# Substitutions in a minibinder against a cytochrome c domain-containing protein

The target, from Planctomycetota: MKKIILGASLVFSITFATHTTDCLAQAVDPNQLYGMLCALCHGADGKPTDQGIKFGSPDFTDPAWQDSKTDDDLIKSMTEGTDNPNYAPVKPFIQQMLGIDVDVTTFVPKVRSFKGQ

The starting binder, 67 residues long: STPSERRIARRADMYSPMIENLDRNGFLTRRQARRLRERLARVAARGDEGAVIEYMRQVLQAAAAAN

Backbone model:
């Protein structure tokens, strides 16, 4: 019995590789996530966009702001939020939208990298 | 308008700038971003908040995978 297995195996193999690769690629580079999500308000260069200014987003390039925040302050803001009602905490947002339990401590070096720019 | 319709409209108003940000930062072309925002508006017009959320999940996941 000459089977359709050859054709099905080819399609099945392509489907497996595509689905597997897509799942693994979703675990996540913090630079990519910054550009996709944070830069909406904070800018690719750490300077707030018009959207960011509207929502009260701080300027990451400002040395005074950077010095006013400990690493734990930044982590708490990204995990639990702030007193700003326009701010959605990053960790639950990424879980909701991408299905990823992100380690928000990986964003701290990214945020600090803008200081003084 | 109903409370549900207002909630759906607010969600779509938040998601449209997110698609613009994907264009601005190189995750989408200008043409792709325009088409995706037009589709977002059509999905929101269906009056199904879950469909709007799922659509935006798909947009973000596809943008992440393309990079």
């Amino acid at each position: 019995m000459k089977k359709i297995i050859l054709g099905a195996s080819l399609v099945f193999s392509i489907t497996f590789a595509t689905h597997t690769t897509d799942c693994l690629a979703q675990a996540v580079d913090p630079n990519q996530l910054y550009g996709m999500l944070c830069a909406l308000c904070h800018g690719a260069d750490g300077k707030p966009t018009d959207q960011g200014i509207k929502f009260g987003s701080p300027d990451f390039t400002d040395p005074a702001w950077q010095d006013s925040k400990t690493d734990d302050d930044l982590i708490k803001s990204m995990t639990e939020g702030t007193d700003n009602p326009n701010y959605a905490p990053v960790k639950p947002f990424i879980q909701q939208m991408l299905g990823i339990d992100v380690d928000v401590t990986t964003f701290v070096p990214k945020v600090r990298s803008f200081k003084g720019q | 308008s109903t409370p549900s319709e207002r909630r759906i409209a607010r969600r779509a108003d938040m998601y449209s700038p997110m698609i613009e940000n994907l264009d601005r930062n190189g995750f989408l072309t200008r043409r792709q971003a325009r088409r995706l925002r037009e589709r977002l508006a059509r999905v929101a017009a269906r009056g199904d908040e879950g469909a709007v959320i799922e659509y935006m999940r798909q947009v973000l996941q596809a943008a992440a995978a393309a990079n």

The site is mostly helical, with a hydrophobic surface formed by target Met36, Leu37, Leu40, Phe93, Met97 and Leu98. The binder meets it with Met18, Asn21 and Leu22 from helix 1, Phe27 from a loop, and Met56, Arg57, Leu60, Gln61 and Ala64 from helix 3.

All structures and changes in binding here come from computation, not measurement. Each trial modifies the best design so far, called the baseline, and is compared with it.

## Trial 1: A63M+A64I

For A63M+A64I, predicted binding is lower. In the baseline, Ala63 of helix 3 grazes target Gln32 and Met36, while Ala64 rests against that methionine and hydrogen-bonds through its backbone to the glutamine. Enlarging both may crowd the interface, but the variant has no reliable pose to show this. The baseline stays.

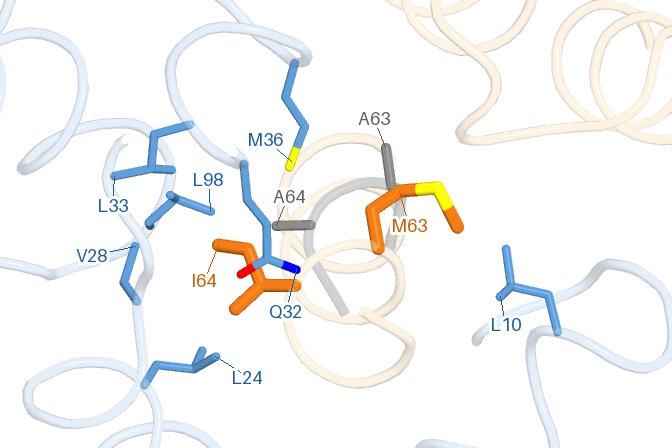
A63M+A64I near target Gln32, Met36 and Leu98, with old side chains gray, new ones orange and target residues blue. Only one of the repeated predictions is pictured each time, with dashes for its possible hydrogen bonds; the text follows the consensus of the predictions, so the two can differ.

## Trial 2: N25F+A64N

With N25F+A64N, the binder is predicted to bind far less readily. Asn25 of helix 1 lightly touches target Gly35, Ala39 and Ala44, and phenylalanine adds bulk there. Asparagine at 64 brings a polar amide to a spot facing target Met36. Either could be costly, but the new contacts are uncertain. Both are dropped.

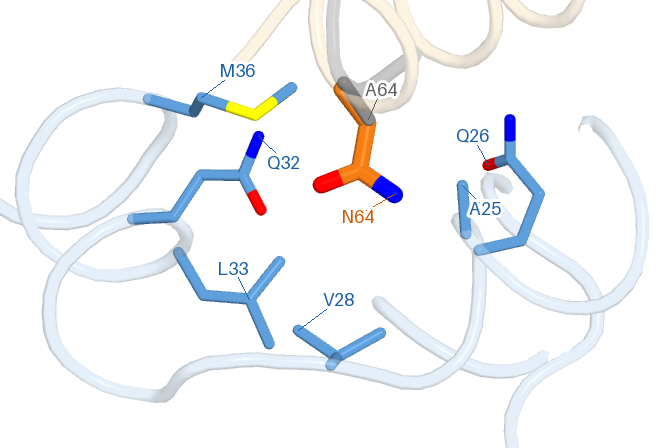
A64N laid onto the baseline pose, near target Val28, Gln32 and Met36.

## Trial 3: A63P

The short version for A63P: likely much worse binding. Ala63 makes little contact, yet its replacement leaves no dependable pose. Proline lacks the backbone NH that a helix uses for hydrogen bonding, so it may distort helix 3 beside the interface. Alanine stays.

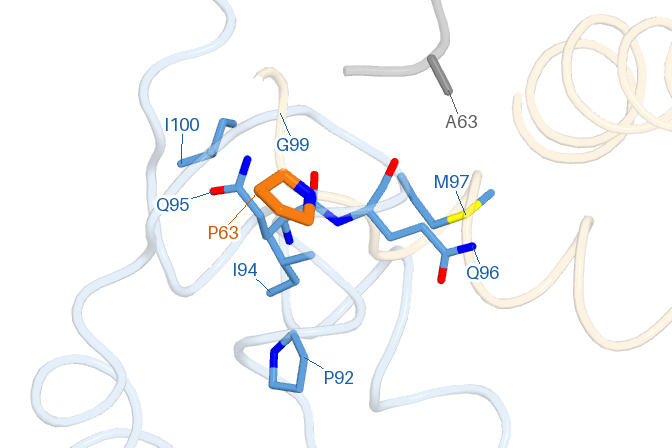
A63P laid onto the baseline pose, with target Gln96, Met97 and Ile100 among the residues drawn.

## Trial 4: L22F+A65V

For L22F+A65V, computed binding is far lower. Leu22 of helix 1 lies against target Met36, whereas Ala65 of helix 3 has no consistent target contact. A rigid ring may fit poorly in leucine's place, and valine favors helices less than alanine does. The variant cannot be placed confidently, and the pair is discarded.

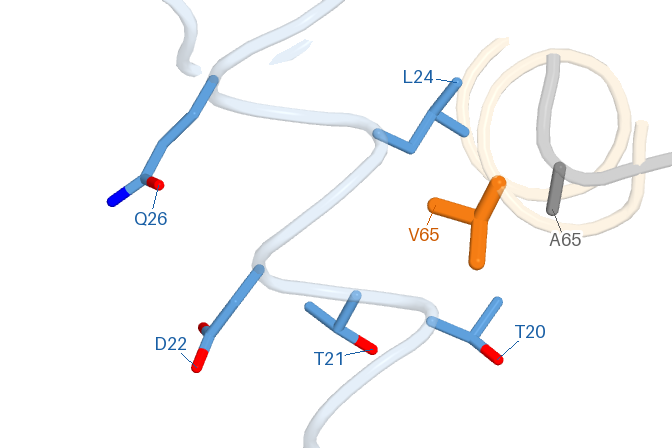
A65V with target Thr20, Asp22, Leu24 and Gln26.

## Trial 5: A64V

Carrying A64V, the binder is predicted to bind far more readily. Val64 keeps the contact with target Met36 and also reaches target Val28 and Leu98. The backbone hydrogen bond to target Gln32 now comes from binder Asn67 instead of position 64.

Valine's methyl groups probably cover hydrophobic surface that alanine leaves open. The similar isoleucine in trial 1 came with A63M, so that loss does not show that this position needs to be small. A64V enters the baseline.

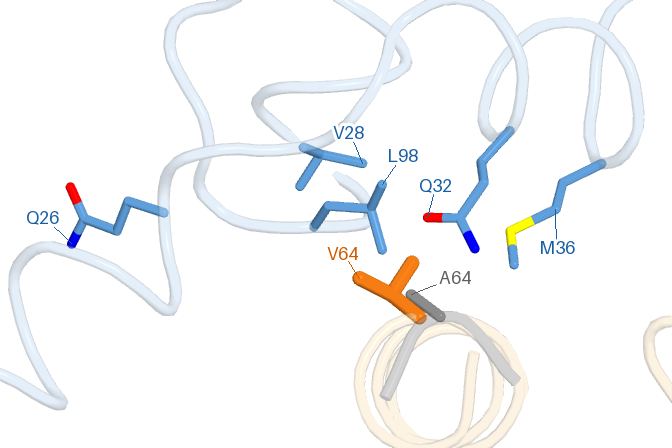
A64V among target Val28, Gln32, Met36 and Leu98.

## Trial 6: F27Q+L60F

The short version for F27Q+L60F: much worse binding is expected. The binder's loop residue Phe27 covers target Gln32, Gly35 and Met36, and Leu60 of helix 3 sits against target Leu37 and Met97. Glutamine gives up a broad nonpolar face, while phenylalanine may overfill leucine's space. No trustworthy pose emerges, and neither is kept.

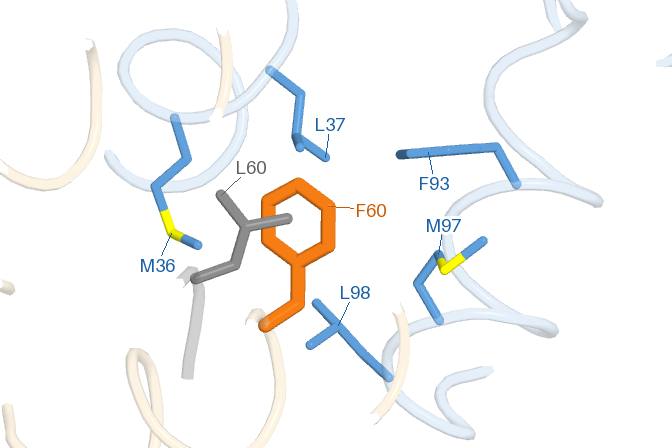
L60F near target Met36, Leu37, Phe93 and Met97.

## Trial 7: A63L+N67V

For A63L+N67V, modelled binding is far lower. Binder Ala63 only brushes target Met36, and the terminal Asn67 bonds to target Gln32 through its backbone, which valine could also do in principle. With the variant's placement unresolved, the contacts do not explain the loss. The baseline holds.

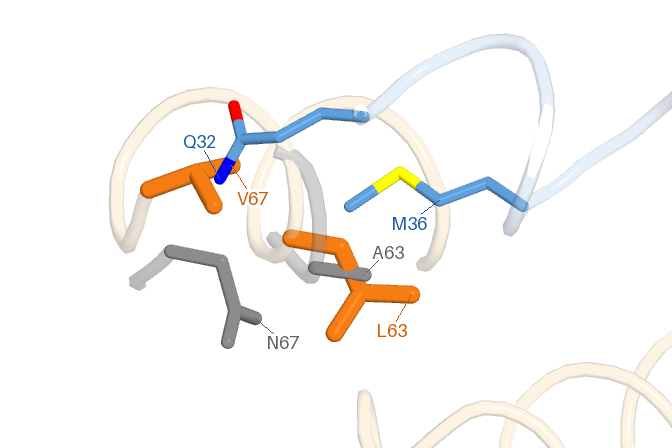
A63L+N67V laid onto the baseline pose, beside target Gln32 and Met36.

## Trial 8: N21M

With N21M, the binder is expected to bind far less readily. Asn21 of helix 1 hydrogen-bonds to the backbone of target Gly35, Met36 and Leu40, and also leans on that leucine. Methionine could supply nonpolar contact but cannot donate the amide's hydrogen bonds, and the variant finds no convincing pose. This lone substitution suggests that Asn21 is a polar anchor, and it stays.

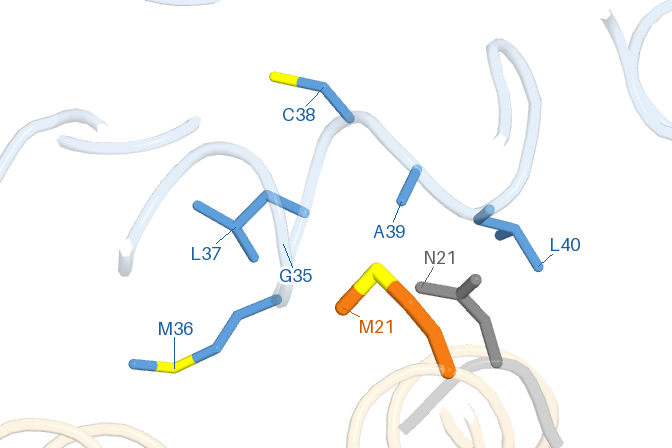
N21M beside target Gly35, Met36 and Leu40.

## Trial 9: N25Q

The short version for N25Q: likely no change in binding. In this baseline, binder Asn25 hydrogen-bonds to the backbone of target Gly35. The longer glutamine instead rests against target Gly35 and Ala39, while binder Pro17 gains contact with target Leu40. Added packing may offset the lost bond. The baseline keeps Asn25.

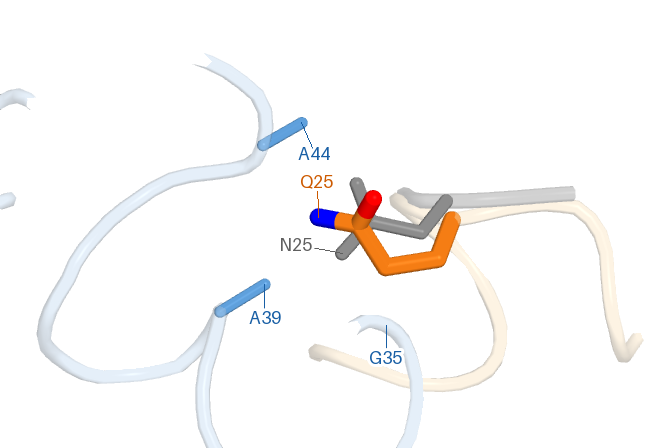
N25Q near target Gly35, Ala39 and Ala44.

## Trial 10: Y15W+R57E

For Y15W+R57E, predicted binding is far lower. Tyr15 of helix 1 skims target Met97, while Arg57 of helix 3 lies against it and hydrogen-bonds to the backbone of target Gln96. Glutamate is shorter, oppositely charged and unable to donate that bond. Tryptophan's bulk could also matter, and the variant's contacts are unresolved. Both are dropped.

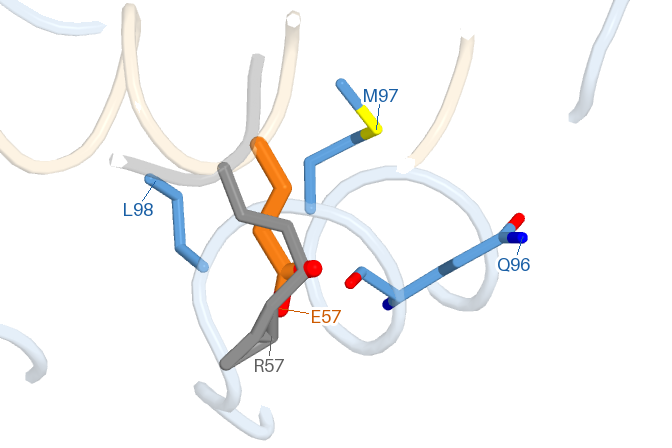
R57E beside target Gln96, Met97 and Leu98.

## Trial 11: I53V+V64M

Given I53V+V64M, the binder is predicted to bind more readily. In helix 3, Ile53 grazes target Gln96 and Met97, and Val53 grazes only the latter. Binder Met64 keeps target Met36 and Leu98, exchanges target Val28 for Ile100, and recovers the backbone bond to target Gln32 as binder Asn67 loses it. Methionine's flexible reach plausibly suits this hydrophobic patch, though this trial cannot separate the substitutions. Both enter the baseline.

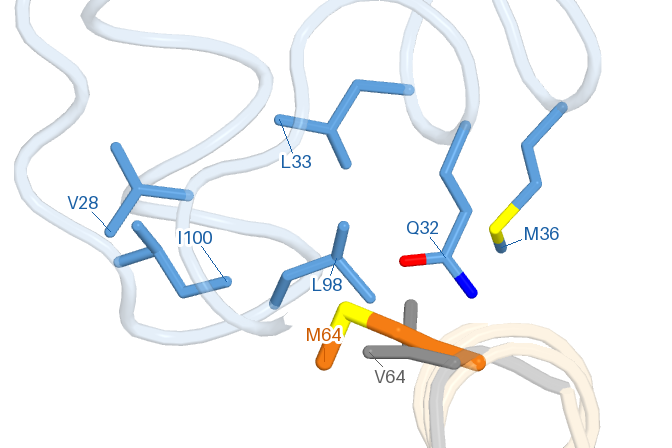
V64M among target Gln32, Met36, Leu98 and Ile100.

## Trial 12: M64Y

The short version for M64Y: binding is likely unchanged. Tyrosine preserves methionine's contacts and adds packing against target Gln32 and Leu33. The patch appears to accept a ring, but touching more residues need not improve the prediction. Met64 stays.

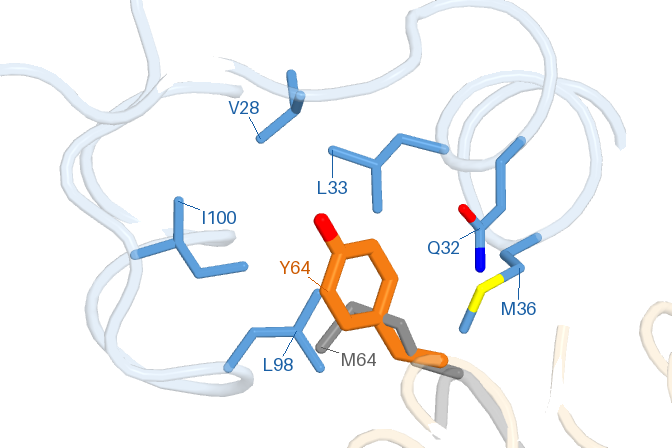
M64Y among target Gln32, Leu33, Met36, Leu98 and Ile100.

## Trial 13: P17I+N21Y

For P17I+N21Y, computed binding is far lower. Pro17 of helix 1 contacts target Gln51 in the baseline, and the variant has no reliable placement. Replacing binder Asn21 with a large ring probably disrupts its bonds to the target backbone, consistent with trial 8, although P17I may contribute. Neither is kept.

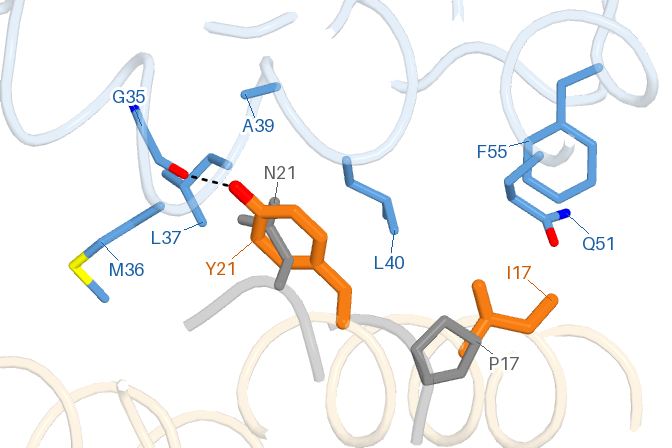
P17I+N21Y near target Gly35, Met36, Leu40 and Gln51.

## Trial 14: V53I

With V53I, the binder is predicted to bind about as before. Either side chain only just reaches target Met97, and binder Tyr15 loses its packing on that residue at no evident cost. Because this reversal makes little difference, V64M probably accounts for the gain in trial 11. Val53 stays.

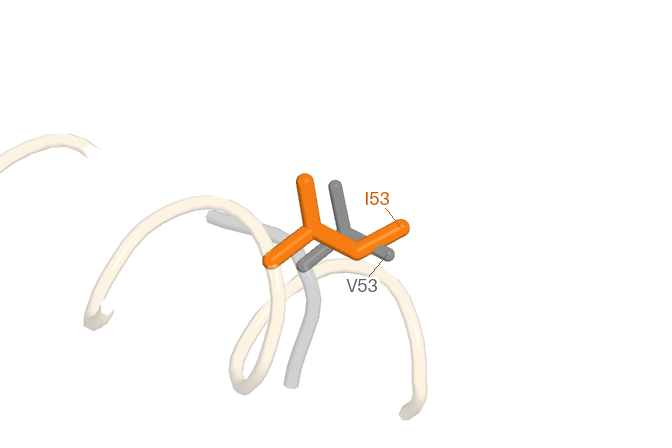
V53I, with no target residue close enough to be drawn.

## Trial 15: P17L+A63T

The short version for P17L+A63T: much better binding is predicted. Binder Leu17 contacts target Gln51, as proline does, and Thr63 turns alanine's glancing touch on target Met36 into packing. Leucine may make helix 1 more regular, while threonine may fill a small gap. Neither is tested alone, so the gain belongs to the pair, which enters the baseline.

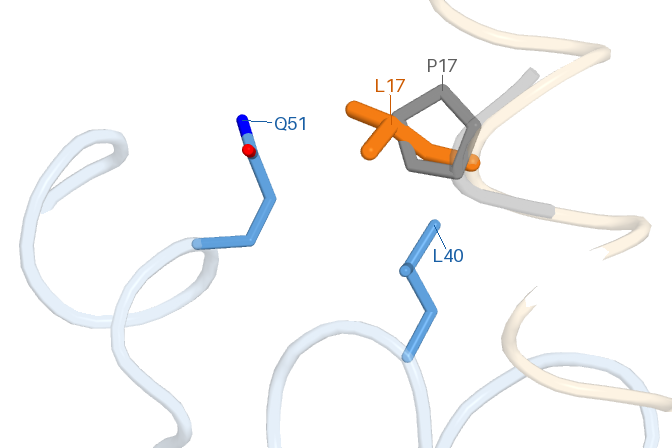
P17L near target Leu40 and Gln51.

## Trial 16: L22Q+M64P

For L22Q+M64P, predicted binding is far lower. Binder Leu22 and Met64 both press against target Met36. Glutamine makes one contact polar, while proline gives up the reach toward target Leu98 and Ile100 and may bend helix 3. No dependable pose confirms either explanation, and the baseline stands.

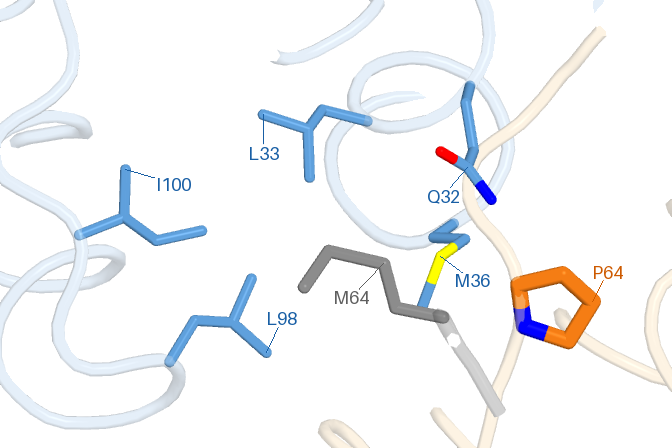
M64P laid onto the baseline pose, near target Gln32, Met36, Leu98 and Ile100.

## The resulting design

The best design is that of trial 15, carrying P17L+I53V+A63T+A64M relative to the start. Its interface is confidently modelled, and its predicted binding is far better than the starting binder's.

Its sequence: STPSERRIARRADMYSLMIENLDRNGFLTRRQARRLRERLARVAARGDEGAVVEYMRQVLQATMAAN

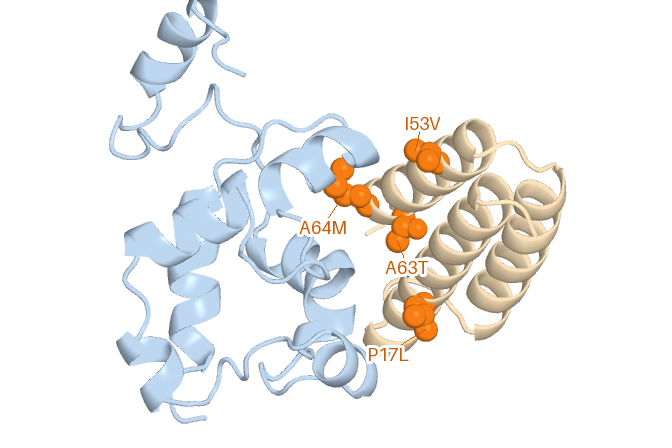
The whole final complex, with the target pale blue, the binder pale orange and side chains that differ from the start as orange spheres.

## What this target wants from a binder

The predictions favor broad hydrophobic contact around a polar anchor. Binder Leu22 and Phe27 cover target Met36, while binder Tyr15, Met56 and Leu60 gather around target Met97. Binder Met14 and Met18 meet target Phe55 and Phe93, respectively. The compact amide of binder Asn21 bonds to the target backbone, as do binder Asn25, Arg57 and Gln61.

At binder position 64, they favor more nonpolar surface than alanine offers: valine helps, methionine appears better, and tyrosine does about as well as methionine. Leu17 and Thr63 are favored together, while conservative substitutions at 25 and 53 matter little.

The clearest things to avoid are losing the Asn21 amide and putting proline into the contact region of helix 3. Polar replacements at binder positions 22, 27 and 64, phenylalanine at 22, 25 or 60, long side chains at 63 and glutamate at 57 also look unfavorable, though each is tested only alongside another substitution.